Q: What is the starting design, and how does it sit on its target?

A: It is a 90-residue helical minibinder against a DZANK-type domain-containing protein from Bacillaceae. The structures and outcomes here all reflect computed predictions of the interface, not laboratory measurements.

Q: The target sequence is: MNDLQSKLGGGLNKIQDSLQQGKQKLQTVQEISQQKKIIQEASSKRALLLIQAGEEVYRKVRNGDIQNEELKERFNLLIELDQRIYGAQQMITSLNQANSDSMSCTGCGSAVTANDKFCGSCGTQVVIPSSEELDTKVCRTCDQSVPANTQFCNCCGTKF

The starting binder is: DDERFFNIMRGYFMLDRAAYNLIESGDYSEEELEEMLEYLEHMEELLKELKEEEEDEERREMIQMMIERIRERKREVRELLREARRRERQ

Computed backbone of the complex, before any changes:
């Protein structure tokens, strides 16, 4: 009788201990998951805010509204990248025009016209194919040559 | 899906830059302001559609912040448009 009660009590305690360990482990995993979610959400907001602030400072340095040599050096690569992006967009539009009667957006491929300033499907600025017969002008901010009727510089966005 | 997200995000940055440069120029017509407002309104609708399609909470939060930024630009352009219309009546 006492030996059987001891064995039954020992078995029940082991089962209860195992269940409590499983509950505590699950609660720990849930708590870690909640903290990881907080980190992910805060990190994403932080990244977007930094990108937006970087774009603002870049525009102001490029326009001359902020004069700081370290920032100018830091952003020199962005000027080169903006020029490279625009050059690639011009190449894409020229290649597409050679293969089609219609213009297409360099960002999403949707049909656009020369009168569209921004694509209706994705918002990307419309890039007109290069031509030696096309009148051009030079952007006062970045020195990029663009079509004469351009409202916003294709490279830096400066309003004409 | 990822391609659509990135295409719209690139368009967003270009449009926001154009809006900022229009406002900062101080040299704009009523027609230019009206056109910019239309582009900003269209971008807001694209971002709302993108948010509804997006299942990732982090991307949904990013899209919401972009929507709020576009709304701020719209308010700025609307104020300038009201001022331009007053000048045209004088």

Which parts meet?

A: The binder's first helix spans the target's helices and cysteine-rich loops, with Arg17 forming salt bridges to target Glu55 and Asp82. Its second helix lies along the loops, near target Phe118 and Phe152. Its third runs across the target's helical face around Lys45 and Leu48.

Q: What does A18F do in the binder's first helix?

A: Predicted affinity rises. Ala18 touches only target Phe152, whereas Phe18 also reaches Gln125 and Gly157, so the ring probably fills space that a methyl group leaves empty. Binder Arg10 takes over from Asn7 in hydrogen bonding to the target's Gly107 backbone, while binder Ile8 and Leu15 lose their loop contacts. This design becomes the incumbent, the best so far and the base for the next mutation.

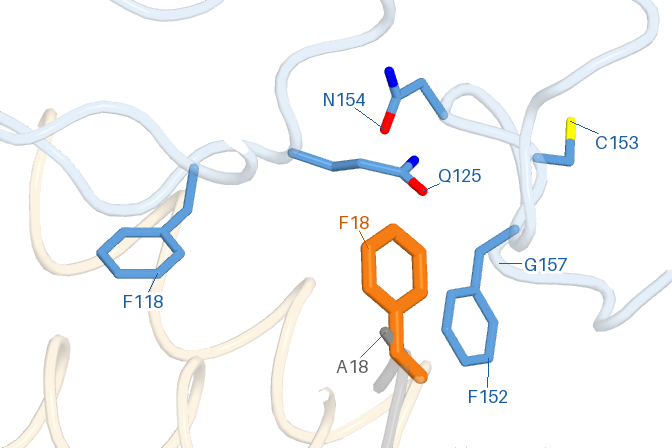
A18F is shown with the old side chain in gray, the new one in orange and target residues, including Gln125, Phe152 and Gly157, in blue. Throughout, dashed lines are the polar contacts of just the one model drawn; the description keeps to bonds found in a majority of the models.

Q: What about F18Y, L22R and E38R together?

A: Computed binding goes down sharply, and the binder cannot be placed reliably. In the incumbent, Phe18 and Leu22 both rest against target Phe152, with Leu22 also meeting Lys159, while Glu38 in the second helix has no consistent partner. A hydroxyl and a positive charge may suit that largely nonpolar patch poorly, but no single mutation can be blamed. None is kept.

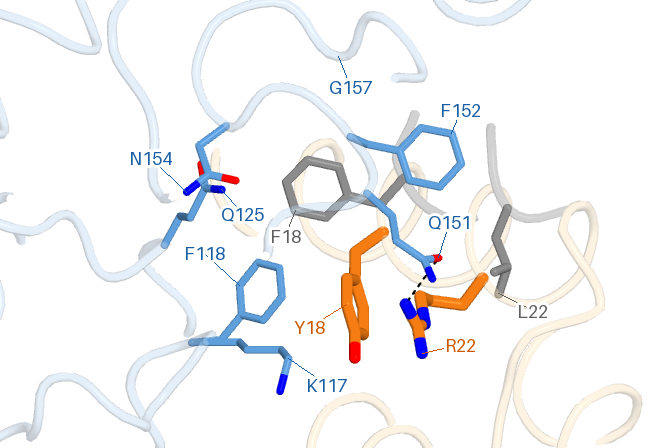
F18Y and L22R are shown with target Phe118, Gln125, Phe152 and Gly157.

Q: How does N21L fare?

A: Predicted binding is much weaker, so the incumbent stays. Asn21, in the first helix, hydrogen bonds to the backbone of target Gly157. Leucine is similar in size, but its side chain cannot make that bond. The variant has no dependable modelled position, which suggests that this polar link helps hold the binder in place.

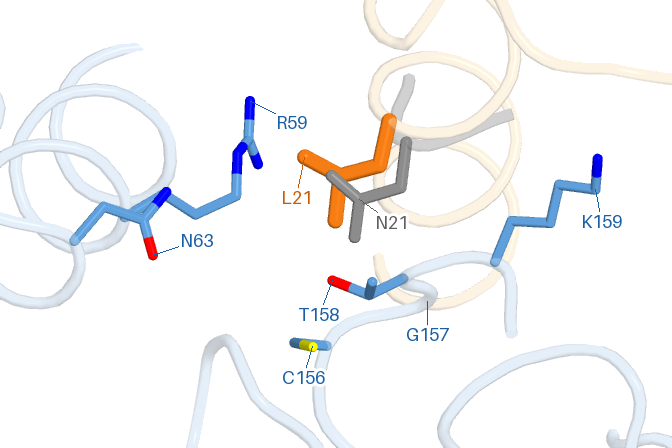
N21L is shown with target Arg59, Asn63 and Gly157.

Q: And N21L combined with Y39F and L46V?

A: Predicted affinity falls steeply, again leaving the placement uncertain. Besides removing the Asn21 bond, this design alters the second helix, where Tyr39 lies against target Lys117 and Phe118, and Leu46 against Ser121 and Cys122. Since N21L alone causes a large fall, little can be learned about the other mutations. All are dropped.

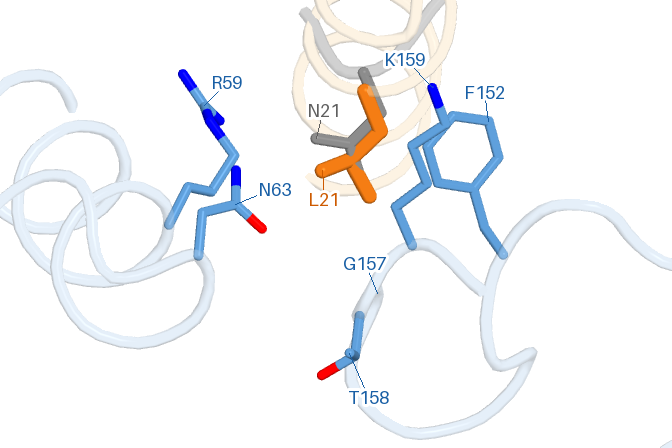
N21L is shown with target Arg59, Phe152 and Gly157.

Q: What happens with R69L in the third helix?

A: Computed binding is about the same. In the incumbent, Arg69 only grazes target Gln52, while leucine settles against it. Trading a charge for this modest contact brings no clear benefit, and Arg69 remains.

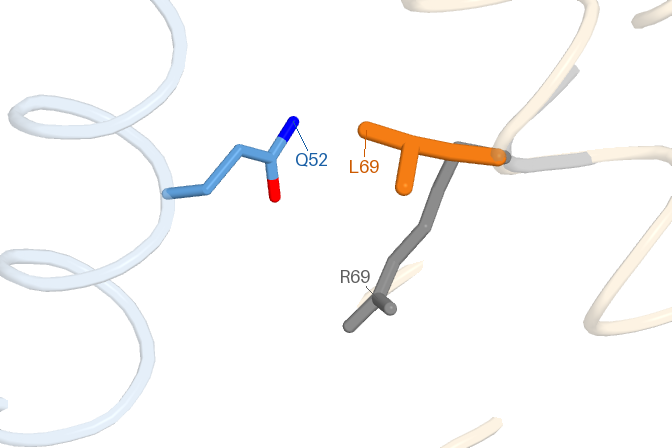
R69L is shown beside target Gln52.

Q: What does Y20G do in the first helix?

A: Computed binding goes up. Tyr20 leans on target Arg59, which glycine hardly reaches, but binder Asn21 now lies against Arg59 and hydrogen bonds to it. Removing the ring plausibly makes room for that polar pairing. This design becomes the incumbent, even though binder Glu24 comes near the like-charged target Glu56 and binder Glu61 fits less closely against target Lys45.

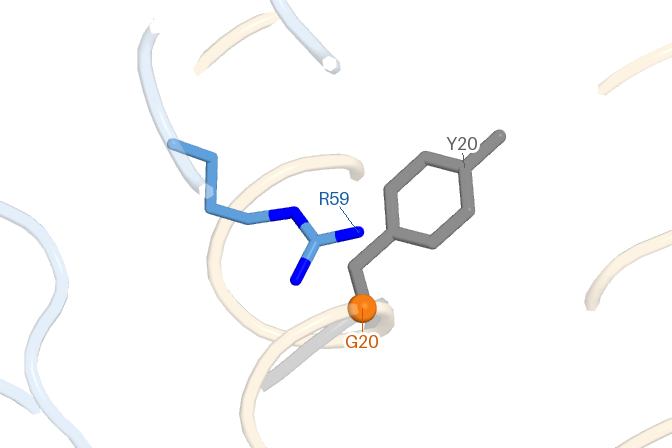
Y20G is shown beside target Arg59.

Q: How do L46E, E61K and M62V turn out?

A: Predicted binding is far weaker, with no trustworthy arrangement of the complex. L46E puts a charge where leucine meets target Ser121 and Cys122. In the third helix, E61K replaces the salt-bridge partner of target Lys45 with a like charge, and M62V shortens a side chain that just brushes target Ser44 and Leu48. Either new charge could be costly, but the effects cannot be separated. The incumbent stands.

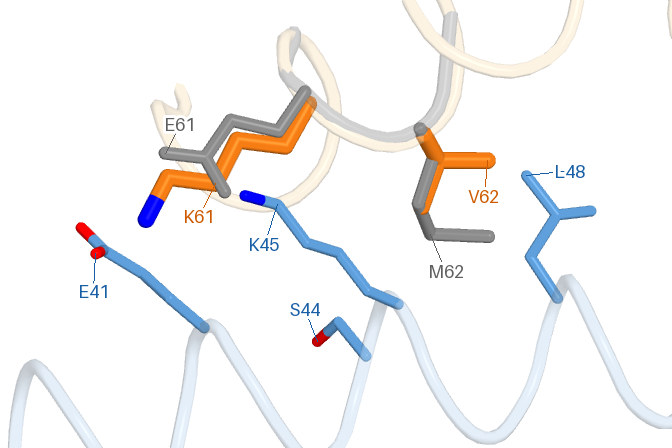
E61K and M62V, laid onto the earlier design's pose, are shown with target Glu41, Ser44, Lys45 and Leu48.

Q: What about Y39R in the second helix?

A: Predicted affinity rises, and the mutation is carried forward. Tyr39 contacts target Lys117 and Phe118, while arginine keeps only Phe118. Its flat, charged tip can interact favorably with an aromatic ring, which may help here. Elsewhere, the binder's Gly20 backbone gains a hydrogen bond to target Arg59 and binder Leu46 reaches target Gly120, although binder Arg17 comes near the positive target Arg62.

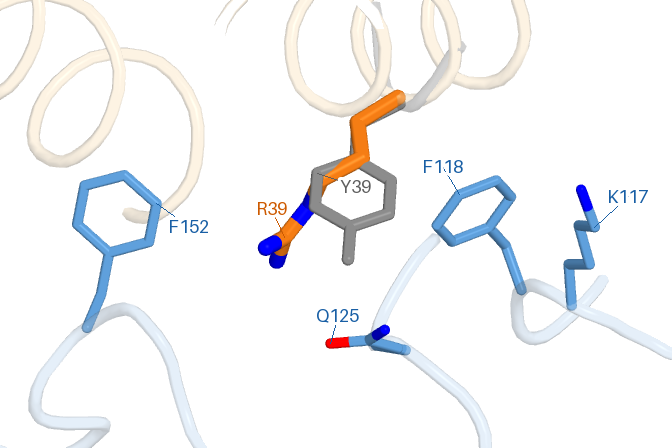
Y39R is shown with target Lys117, Phe118, Gln125 and Phe152.

Q: How does R4F fare, near the start of the binder?

A: Computed binding goes down. Arg4 only skims target Gly120 and Ser121. Phenylalanine sits against Ser121, and binder Asn7 gains contact with target Cys108, so the contacts do not explain the decline. Arg4 is retained.

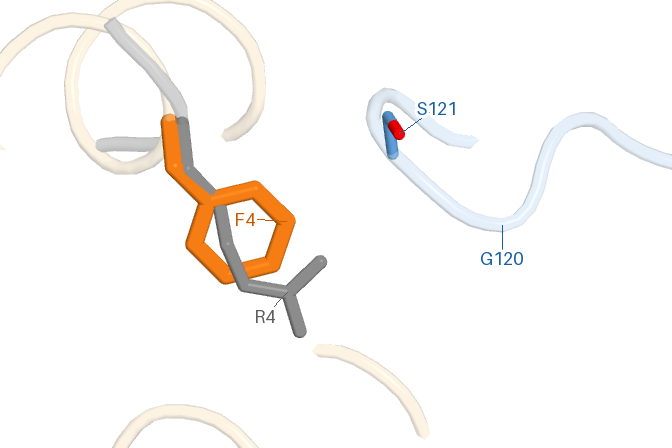
R4F is shown with target Gly120 and Ser121.

Q: And R10K, M14K and E32R together?

A: Predicted affinity falls a long way, and the binder's position becomes unclear. In the first helix, Arg10 lightly touches target Ile85, Gln89, Gly107 and Cys108, and Met14 lightly touches Asn154 and Cys155. In the second, Glu32 forms a salt bridge with target Lys159. Turning that attraction into repulsion is a plausible cause, though the new lysines may contribute. The set is discarded.

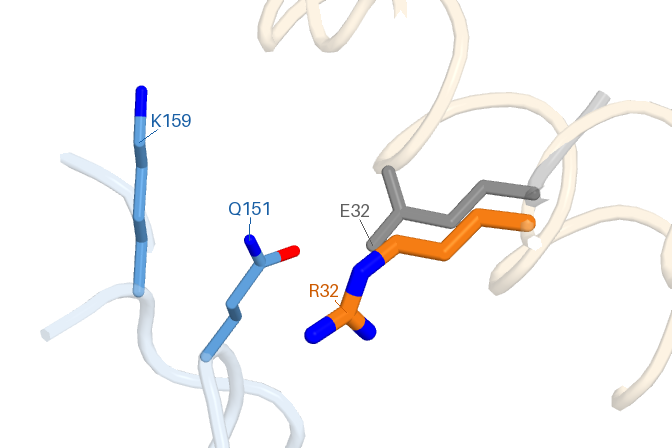
E32R is shown with target Gln151 and Lys159.

Q: What does H42F do in the second helix?

A: Predicted binding is essentially unchanged. His42 rests on target Phe118, and phenylalanine keeps that contact while extending to Cys119 and Gly123. Either ring seems to serve, and the incumbent keeps histidine.

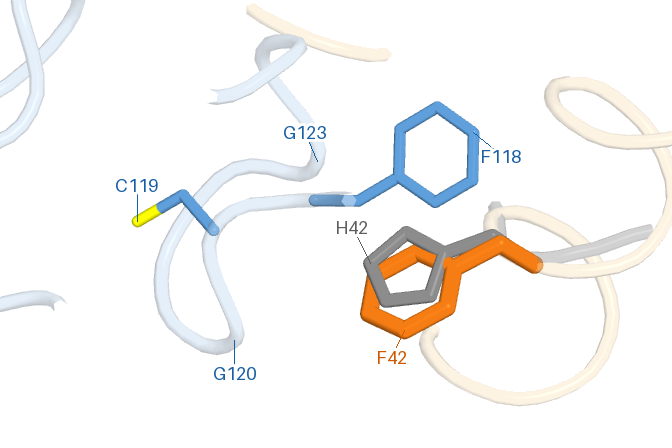
H42F is shown with target Phe118, Cys119 and Gly123.

Q: What about M65W in the third helix?

A: Computed binding holds roughly level. Met65 spans target Lys45, Leu48 and Leu49. Tryptophan covers the leucines but not Lys45, and binder Glu61 loses its contact and salt bridge with that lysine. The extra bulk may just offset those losses, and it is not adopted.

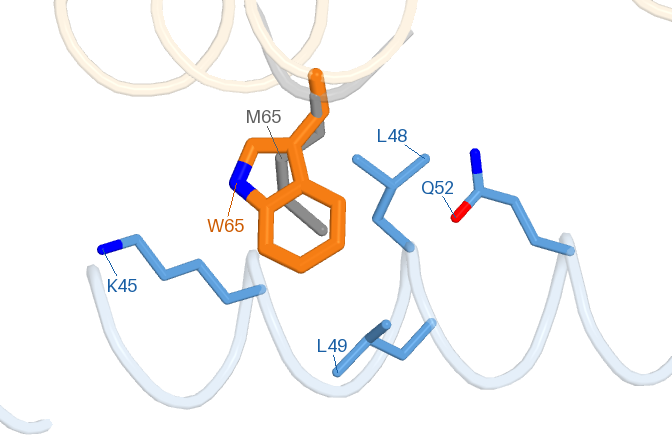
M65W is shown with target Lys45, Leu48 and Leu49.

Q: How do G11S, E24D and E61I turn out?

A: Predicted binding is stronger. In the first helix, Gly11 scarcely meets target Cys122, whereas serine hydrogen bonds to its backbone. The shorter Asp24 keeps Glu24's salt bridges to target Arg59 and Lys60 and avoids Glu56, though it remains near Asp65. Ile61 gives up the salt bridge to target Lys45 but lies across Glu41, Ser44 and Lys45. Binder Asn7 and Ile8 also gain contact with target Cys108 and Cys122, respectively, while binder Leu46 leaves target Gly120. The mutations share the credit, and all enter the incumbent.

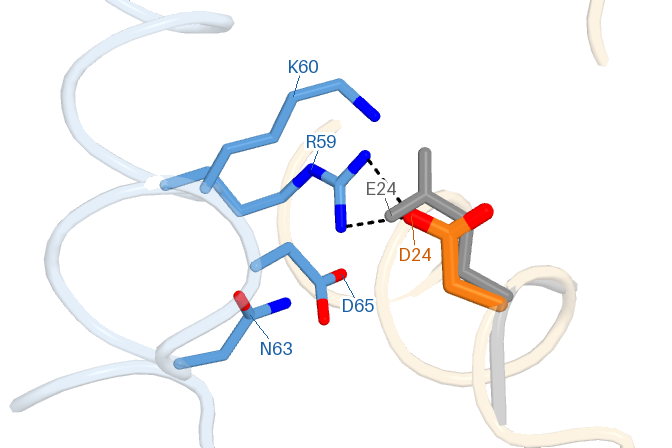
E24D is shown with target Arg59, Lys60, Asn63 and Asp65.

Q: What does H42F do on this incumbent?

A: Predicted affinity shows no clear change. Phenylalanine again adds target Cys119 and Gly123 to histidine's contact with Phe118, while binder Glu38 loses contact with target Lys117. Broader coverage of this loop seems to add little, so His42 stays.

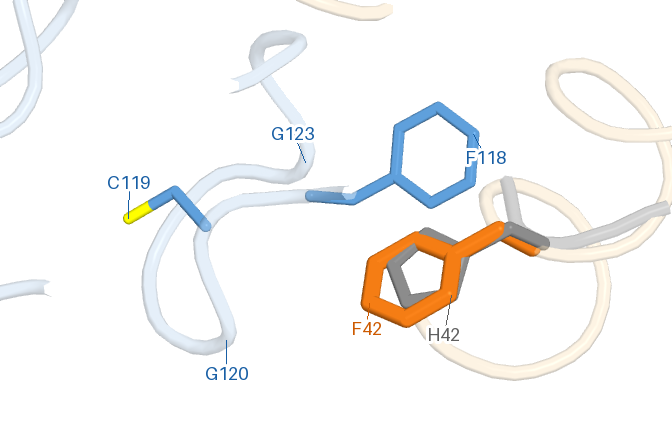
H42F is shown with target Phe118, Cys119, Gly120 and Gly123.

Q: And Y12N in the first helix?

A: Computed binding stays much as it is. Tyr12 hydrogen bonds to target Gln52, but the shorter asparagine finds no lasting partner, and binder Phe13 also loses Gln52. New links from binder Arg10 to target Ile85 and binder Ser11 to target Thr124 may compensate. Tyr12 is kept.

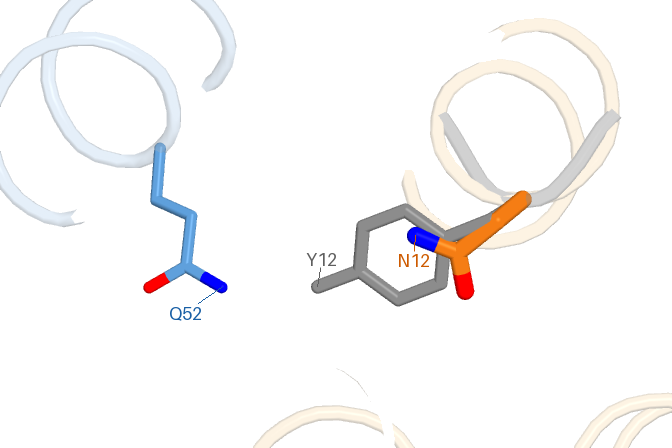
Y12N is shown beside target Gln52.

Q: Which design is best overall?

A: The one carrying G11S, A18F, Y20G, E24D, Y39R and E61I. Its predicted binding is far stronger than that of the starting design, and its interface is modelled with confidence.

Its sequence is: DDERFFNIMRSYFMLDRFAGNLIDSGDYSEEELEEMLERLEHMEELLKELKEEEEDEERRIMIQMMIERIRERKREVRELLREARRRERQ

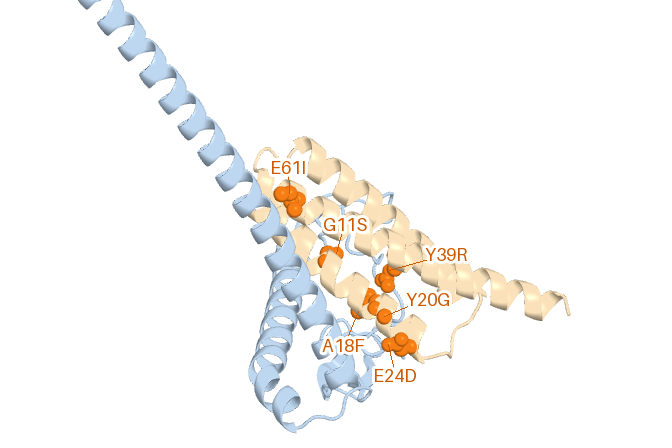
The final complex is shown with the target in pale blue, the binder in pale orange and the side chains that differ from the start as orange spheres.

Q: What does this target want from a binder?

A: The predictions favor an interface centered on the binder's first helix. Single mutations support an aromatic ring at 18 against target Phe152, asparagine at 21 bonding to target Gly157 and Arg59, and glycine over tyrosine at 20. In the second helix, they support arginine at 39 beside target Phe118.

Less directly, the models favor binder Arg17 facing target Glu55 and Asp82, acidic residues at 24 and 32 facing target Arg59, Lys60 and Lys159, and serine at 11 by the target's Cys122 backbone. Nonpolar side chains cover target Phe152 from position 22 and the target's helical face from 61 and 65.

The predictions argue against leucine at 21, phenylalanine at 4 and, more tentatively, positive charges at 22, 32 and 61 beside target lysines. The substitutions tried at 12, 42, 65 and 69 leave computed binding about level, so added contact alone is no reason to expect a gain.